Redesigning a minibinder against a HicB antitoxin

The starting design was a 66-residue minibinder of two helices, modelled against a bacterial antitoxin of the HicB family. Every structure and binding effect described here was inferred by computation, and none was observed in an experiment.

Target sequence: MDKYPISIKWSDEDGGYIAIIPGIRGLSAFGESPDEALHELKTAAYAYFQSLKKAGRRLPAFEKMTPFSGQLRLRMPKGLHAELSQTAENEGVSLNTYLISLLVREHTKKEMSRKVKRFERMSAVSDKPVKSY

Starting design: SIRERQRRRRRRIEEFLSDSQQLIADIAEEAGDNEAVQEFLDELAEAFARQLEARMRRFRELAAAE

The binder's second helix ran along the target helix spanning Glu40 to Ala55, then reached the target strand carrying Ser28 and Phe30. Binder Leu23, Ile27, Phe40 and Leu44 formed a hydrophobic face against that target helix. Arginines from both binder helices paired with the target's acidic loop at Glu13 and Asp14, and several other binder residues met the target's C-terminal region.

The first design swapped methionine 56 to histidine, at a position in the binder's second helix with no lasting hold on the target. It came out far behind the start in the prediction, and the model could not place it with confidence. The contacts did not explain so large a loss.

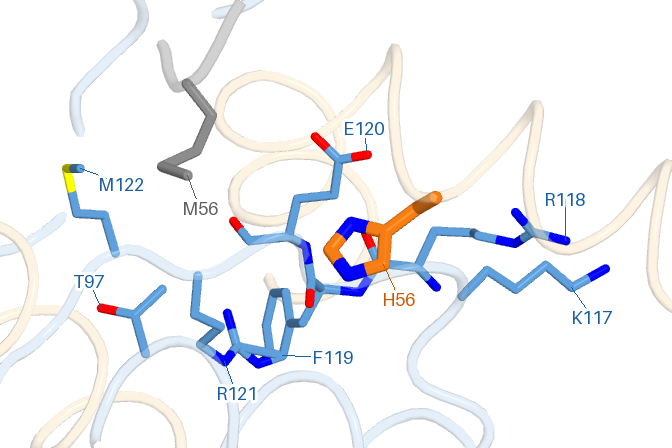
Methionine 56 to histidine, overlaid on the earlier pose, with the old side chain gray, the new one orange, and target residues including Arg118, Phe119 and Met122 blue. In every panel, a dashed line is a polar contact in that particular model; the description keeps to bonds found in a majority of the models.

Next, alanine 47 to glycine was paired with glutamate 61 to valine, both in the second helix. The alanine had rested against target Ala44, and the glutamate had sat near the like charge of target Glu32. Predicted binding was greatly reduced, with no reliable pose. Glycine removes a packing methyl group and tends to loosen helices, which may have outweighed any relief of repulsion, but neither swap was tested alone.

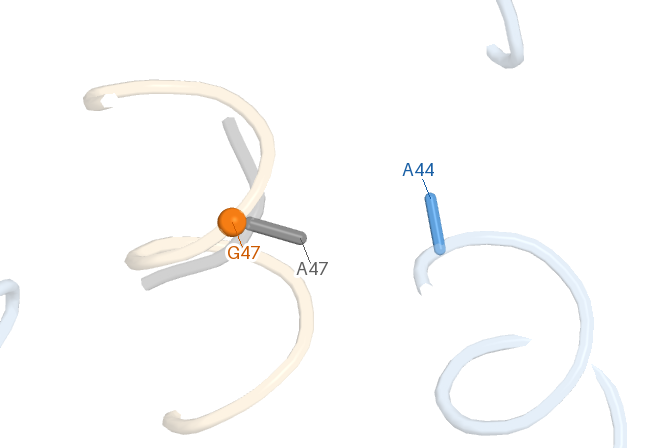
Alanine 47 to glycine, overlaid on the earlier pose beside target Ala44.

Arginine 55 to methionine changed a second-helix residue that had formed a salt bridge with target Asp14, hydrogen-bonded to target Ser28 and lain against target Phe30. The swap was predicted to be very harmful, and the binder's placement became uncertain. Methionine keeps a long, flexible chain but lacks the charged tip, so the polar bonds were probably what mattered. The start remained the working design.

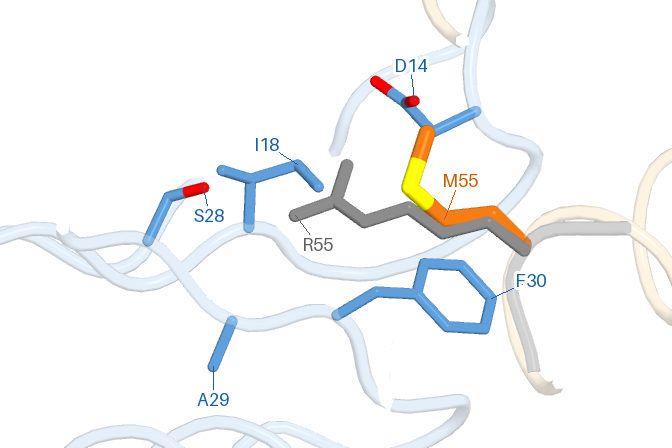
Arginine 55 to methionine, overlaid on the earlier pose near target Asp14, Ser28 and Phe30.

At the beginning of the second helix, a design combined alanine 36 to glutamate with valine 37 to alanine. Both old residues had touched target Lys54, and the valine had also reached target Ala55. This design came out ahead in the prediction. Binder Glu36 added a salt bridge to target Lys54, while binder Ala37 kept the valine's partners and gained a backbone hydrogen bond to target Ser51. The pose shifted, bringing binder Arg10 to target Gly92 and Val93 and costing some packing on target Ser51 and Leu52. Charge pairing and a closer fit could each have contributed, and both swaps entered the working design.

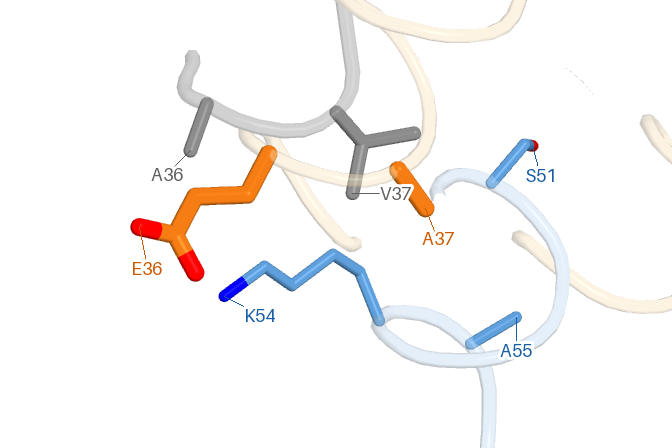
Alanine 36 to glutamate and valine 37 to alanine, with target Ser51, Lys54 and Ala55.

Farther along that helix, glutamate 43 to valine was tried with arginine 58 to isoleucine. The glutamate had only grazed target Ala47 and Lys115, whereas the arginine had hydrogen-bonded to the backbone of target Gly15 and leaned on target Phe30. The design scored below the working design. Binder Val43 settled against target Ala47, binder Ile58 touched target Gly15, Phe30 and Glu32, and binder Arg57 gained a salt bridge to that glutamate. However, the hydrogen bond to target Gly15 disappeared, as did the one from binder Arg55 to target Ser28. The gains apparently failed to repay such losses.

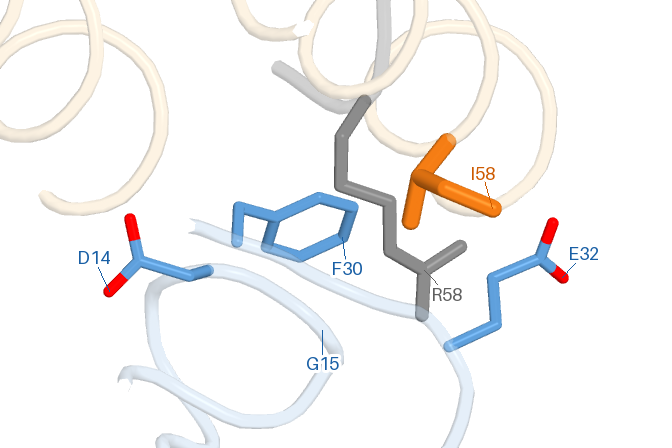
Arginine 58 to isoleucine, with target Asp14, Gly15, Phe30 and Glu32.

Phenylalanine 40 to tyrosine added a hydroxyl to a second-helix ring lying across target Gln50, Ser51 and Lys54. Predicted binding was essentially unchanged. The tyrosine kept the same neighbours, although the pose moved and binder Arg10 left target Gly92 and Val93. The shared aromatic ring seemed to do the work, and the working design kept phenylalanine.

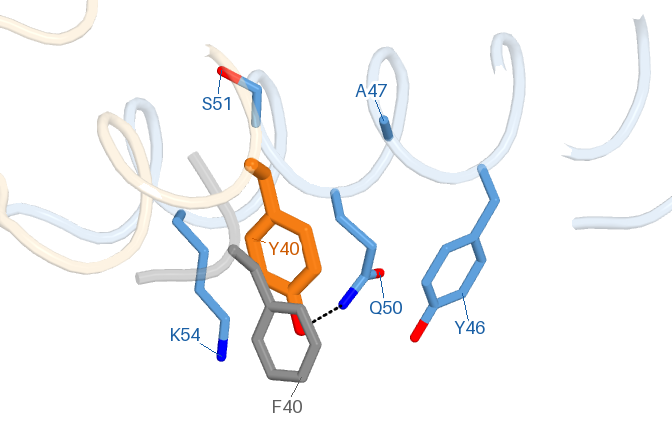
Phenylalanine 40 to tyrosine, with target residues including Gln50, Ser51 and Lys54.

Another design joined leucine 44 to isoleucine with leucine 62 to glycine. Binder Leu44 had nestled against target Ala44 and Tyr48, while binder Leu62, late in the same helix, had brushed target Asp14 and Gly15. By the model, this design was far less likely to bind, and no trustworthy pose emerged. Isoleucine branches close to the backbone and may have fitted poorly between the helices, though glycine could also have frayed the binder's end.

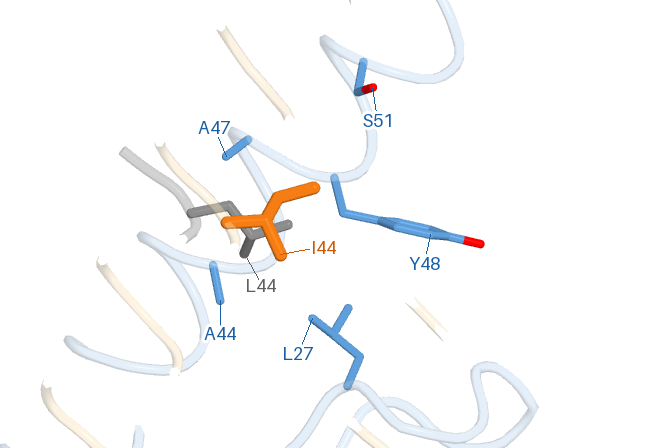
Leucine 44 to isoleucine, with target residues including Leu27, Ala44 and Tyr48.

Leucine 44 to isoleucine was then combined with arginine 58 to isoleucine, altering the contact with target Ala44 and Tyr48 and that with target Gly15 and Phe30. The result scored far below the working design and could not be positioned reliably. Binder Ile58 had earlier been part of a smaller loss, whereas both designs carrying binder Ile44 fell steeply. That pattern suggested a need for leucine's shape, although the swap was never isolated.

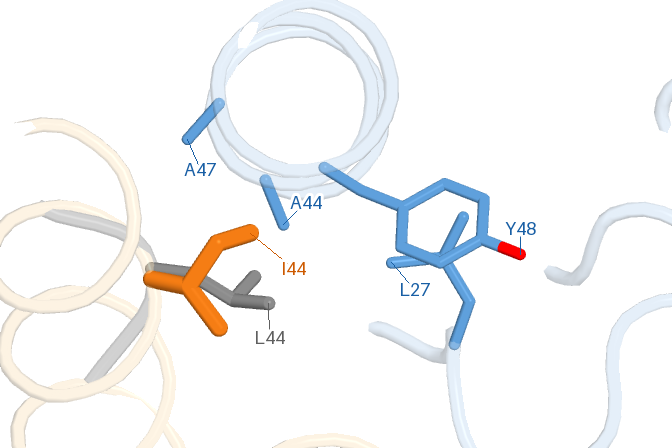
Leucine 44 to isoleucine, overlaid on the earlier pose among target Leu27, Ala44, Ala47 and Tyr48.

Alanine 49 to serine altered a second-helix residue that touched target Val104 in the working design. The swap was predicted to be harmless, with no real gain, and was not kept. Serine made only glancing contact with the valine, suggesting that a small polar group was tolerated and that this packing contributed little.

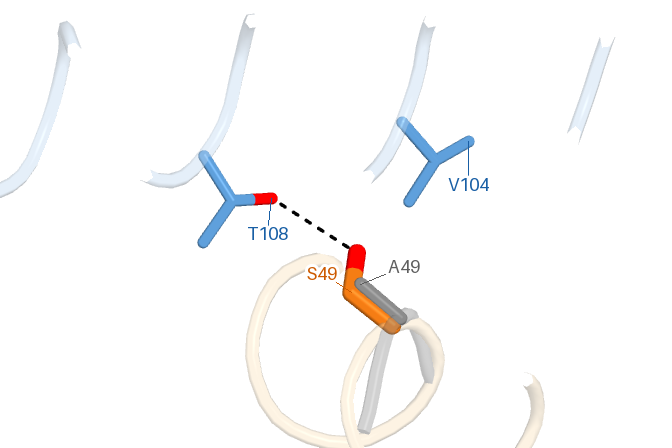
Alanine 49 to serine, with target Val104 and Thr108.

In the first helix, leucine 17 to phenylalanine enlarged a side chain resting on target Ile100. Predicted binding was improved. The ring reached both Ile100 and Val104 of the target, so broader hydrophobic coverage was a plausible reason. Elsewhere, binder Ile27 regained target Leu52, binder Leu52 replaced binder Ala49 against target Val104, and binder Ala37 lost its backbone hydrogen bond. The phenylalanine joined the working design.

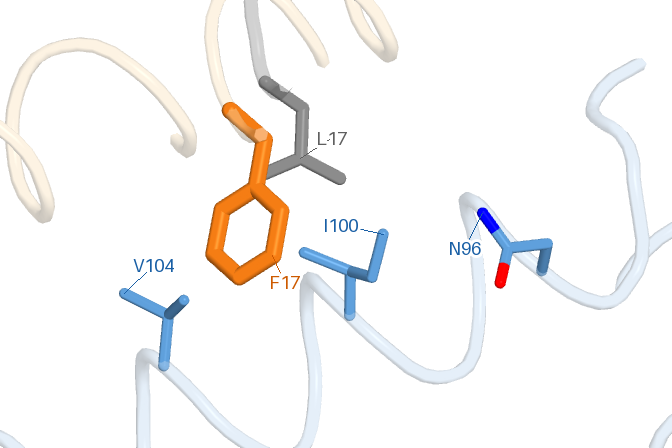
Leucine 17 to phenylalanine, with target Asn96, Ile100 and Val104.

Alanine 49 to leucine returned to the second helix, where the alanine now lay against target Thr108. This design came out behind in the prediction. The leucine found no stable partner, the pose shifted, and binder Leu52 parted from target Val104. Since serine had been tolerated here, the extra bulk was the likely problem.

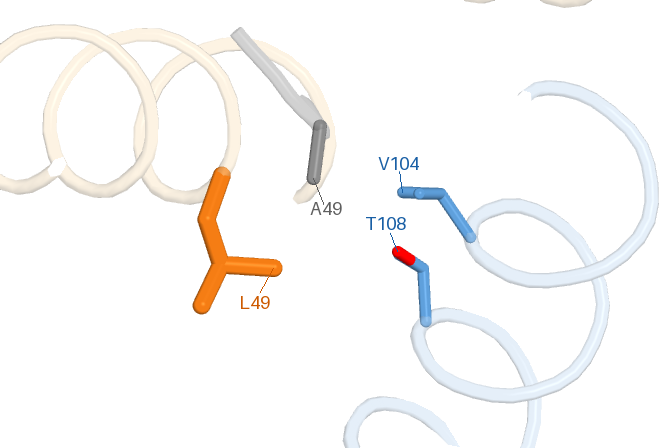
Alanine 49 to leucine, with target Val104 and Thr108.

Glutamate 30 to serine, in the first helix, came together with glutamate 66 to aspartate at the binder's tail. The former glutamate had skimmed target Ala55 and Arg58, and the latter had no regular partner. The pair scored above the working design and was carried forward. Binder Ser30 sat against target Arg57 and hydrogen-bonded to it, while binder Asp66 stayed free. The pose shifted again, and binder Phe17 and Leu52 lost their contacts with the target's Ile100 and Val104 patch. A short polar side chain may have let target Arg57 approach, but the two swaps were not separated.

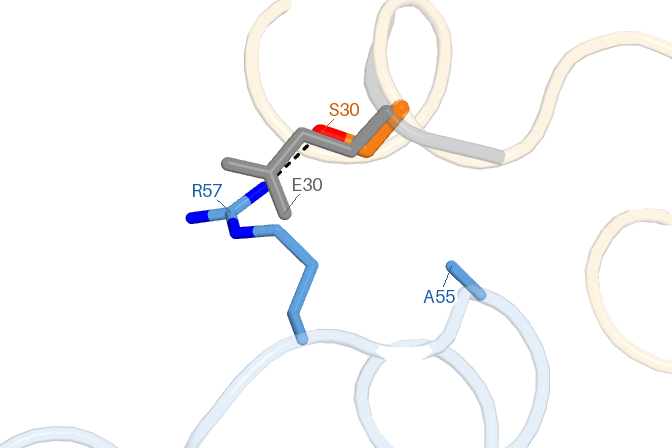
Glutamate 30 to serine, with the old binder overlaid on the new pose near target Ala55 and Arg57.

Two first-helix swaps followed, isoleucine 13 to valine and aspartate 19 to leucine. The isoleucine had made no consistent contact, while the aspartate had formed a salt bridge with target Arg25. The design scored about level with the working design. Binder Val13 remained unengaged, and binder Leu19 gave up the bridge for a faint touch on target Arg25 and Gly26.

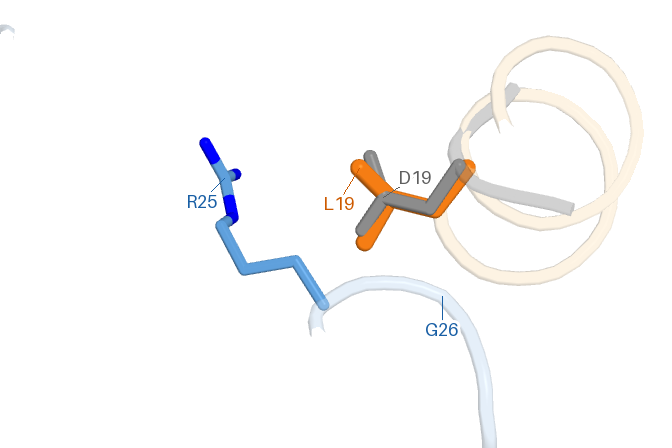
Aspartate 19 to leucine, with target Arg25 and Gly26.

Aspartate 19 to leucine was also tried alone, again replacing the partner of target Arg25. Predicted binding was about the same, with the leucine just reaching target Arg25 and Gly26. This salt bridge therefore appeared dispensable, perhaps because water competes well for charges on an exposed loop.

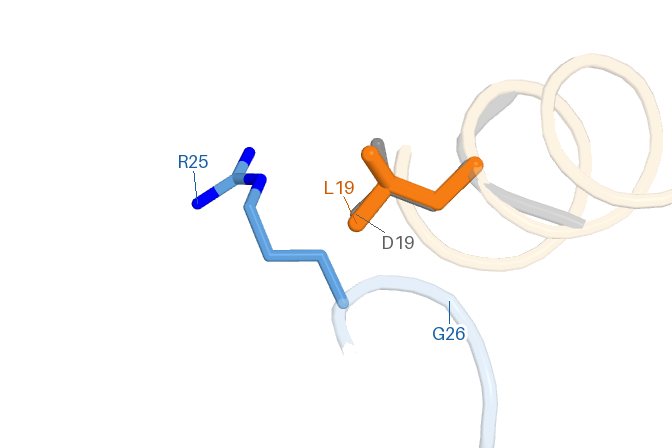
Aspartate 19 to leucine, beside target Arg25 and Gly26.

Isoleucine 13 to valine, on its own, trimmed a side chain that had no steady partner on the target. It was predicted to be neutral. Valine made no lasting contact either, and the two single swaps indicated that their combination had not hidden a gain cancelled by a loss.

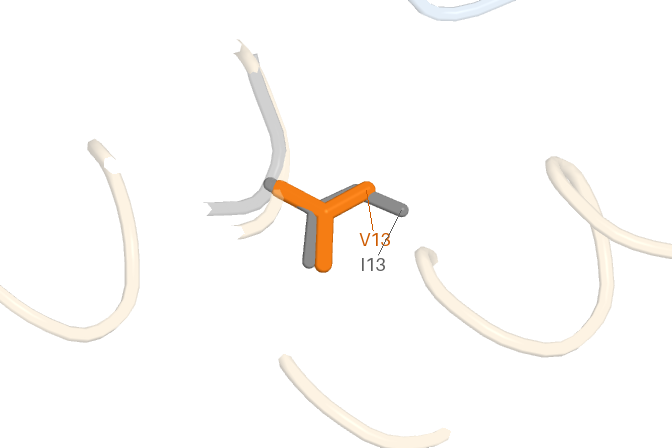
Isoleucine 13 to valine, with no target residue near enough to be drawn.

Arginine 10 to leucine was then paired with aspartate 19 to leucine. In the working design this first-helix arginine no longer held the target, while the aspartate still bridged to target Arg25. The design came out roughly even in the prediction. Binder Leu10 found no partner and binder Leu19 lay against target Arg25, so neither charge seemed necessary. The working design stayed as it was.

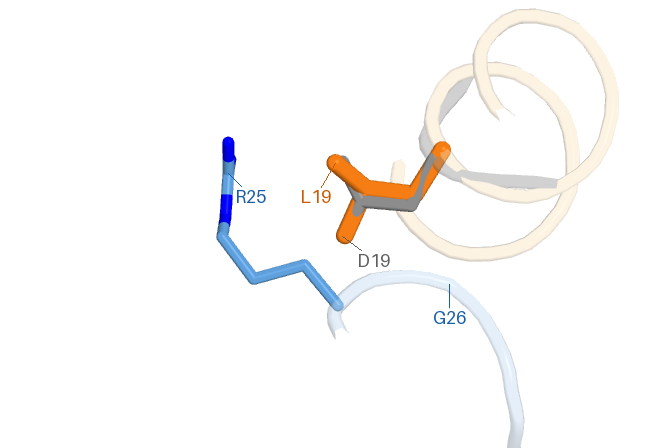
Aspartate 19 to leucine, near target Arg25 and Gly26.

Glutamine 51 to leucine changed a second-helix residue that had pressed against target Ala29 and Phe30 and hydrogen-bonded to the backbone of the latter. Predicted binding was sharply reduced. The leucine touched target Ala29 and Glu40 but lost both the packing and the bond with target Phe30. An exposed strand backbone offers polar groups that leucine cannot satisfy, which probably accounted for the drop.

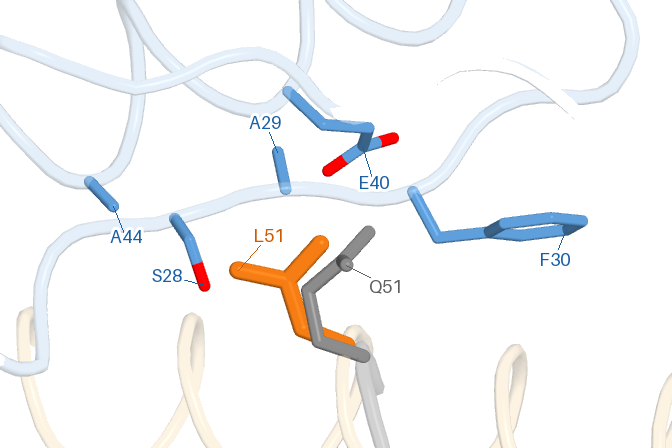
Glutamine 51 to leucine, with target residues including Ala29, Phe30 and Glu40.

The best design overall carried leucine 17 to phenylalanine, glutamate 30 to serine, alanine 36 to glutamate, valine 37 to alanine and glutamate 66 to aspartate. It came out far ahead of the start in the prediction, with a confidently modelled interface.

Final design: SIRERQRRRRRRIEEFFSDSQQLIADIAESAGDNEEAQEFLDELAEAFARQLEARMRRFRELAAAD

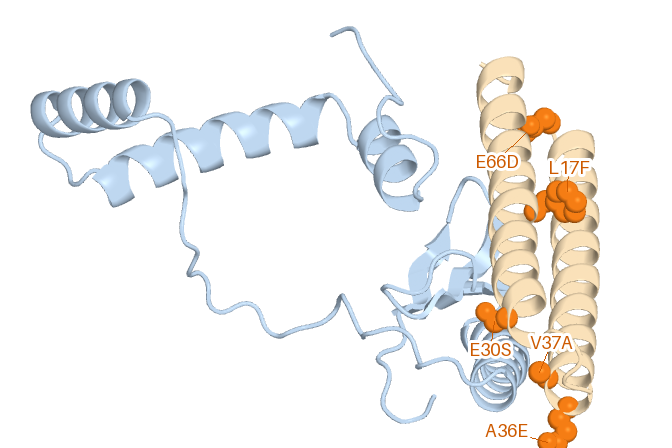
The whole final complex, with the target pale blue, the binder pale orange and the side chains that differ from the start as orange spheres.

Against this target, the predictions favored polar anchors along the strand and acidic loop. The clearest were binder Gln51, bonded to the backbone of target Phe30, and binder Arg55, bonded to target Asp14 and Ser28. Binder Arg58, at the backbone of target Gly15, probably belonged with them. Along the target helix, the predictions favored leucine at binder position 44 and an aromatic ring at 40, within a hydrophobic face that included the untested binder Leu23, Ile27 and Phe48. Around target Lys54 to Arg57, paired swaps pointed to glutamate at binder position 36, alanine at 37 and serine at 30. Phenylalanine was favored at binder position 17, though its contacts did not survive the later change of pose, and binder positions 10, 13 and 19 tolerated the swaps tried.

The predictions argued against trading the polar anchors for hydrophobic side chains, and against leucine at binder position 49 or histidine at 56. Less certainly, because these came only in pairs, they also favored avoiding isoleucine at binder position 44 and glycine within the second helix.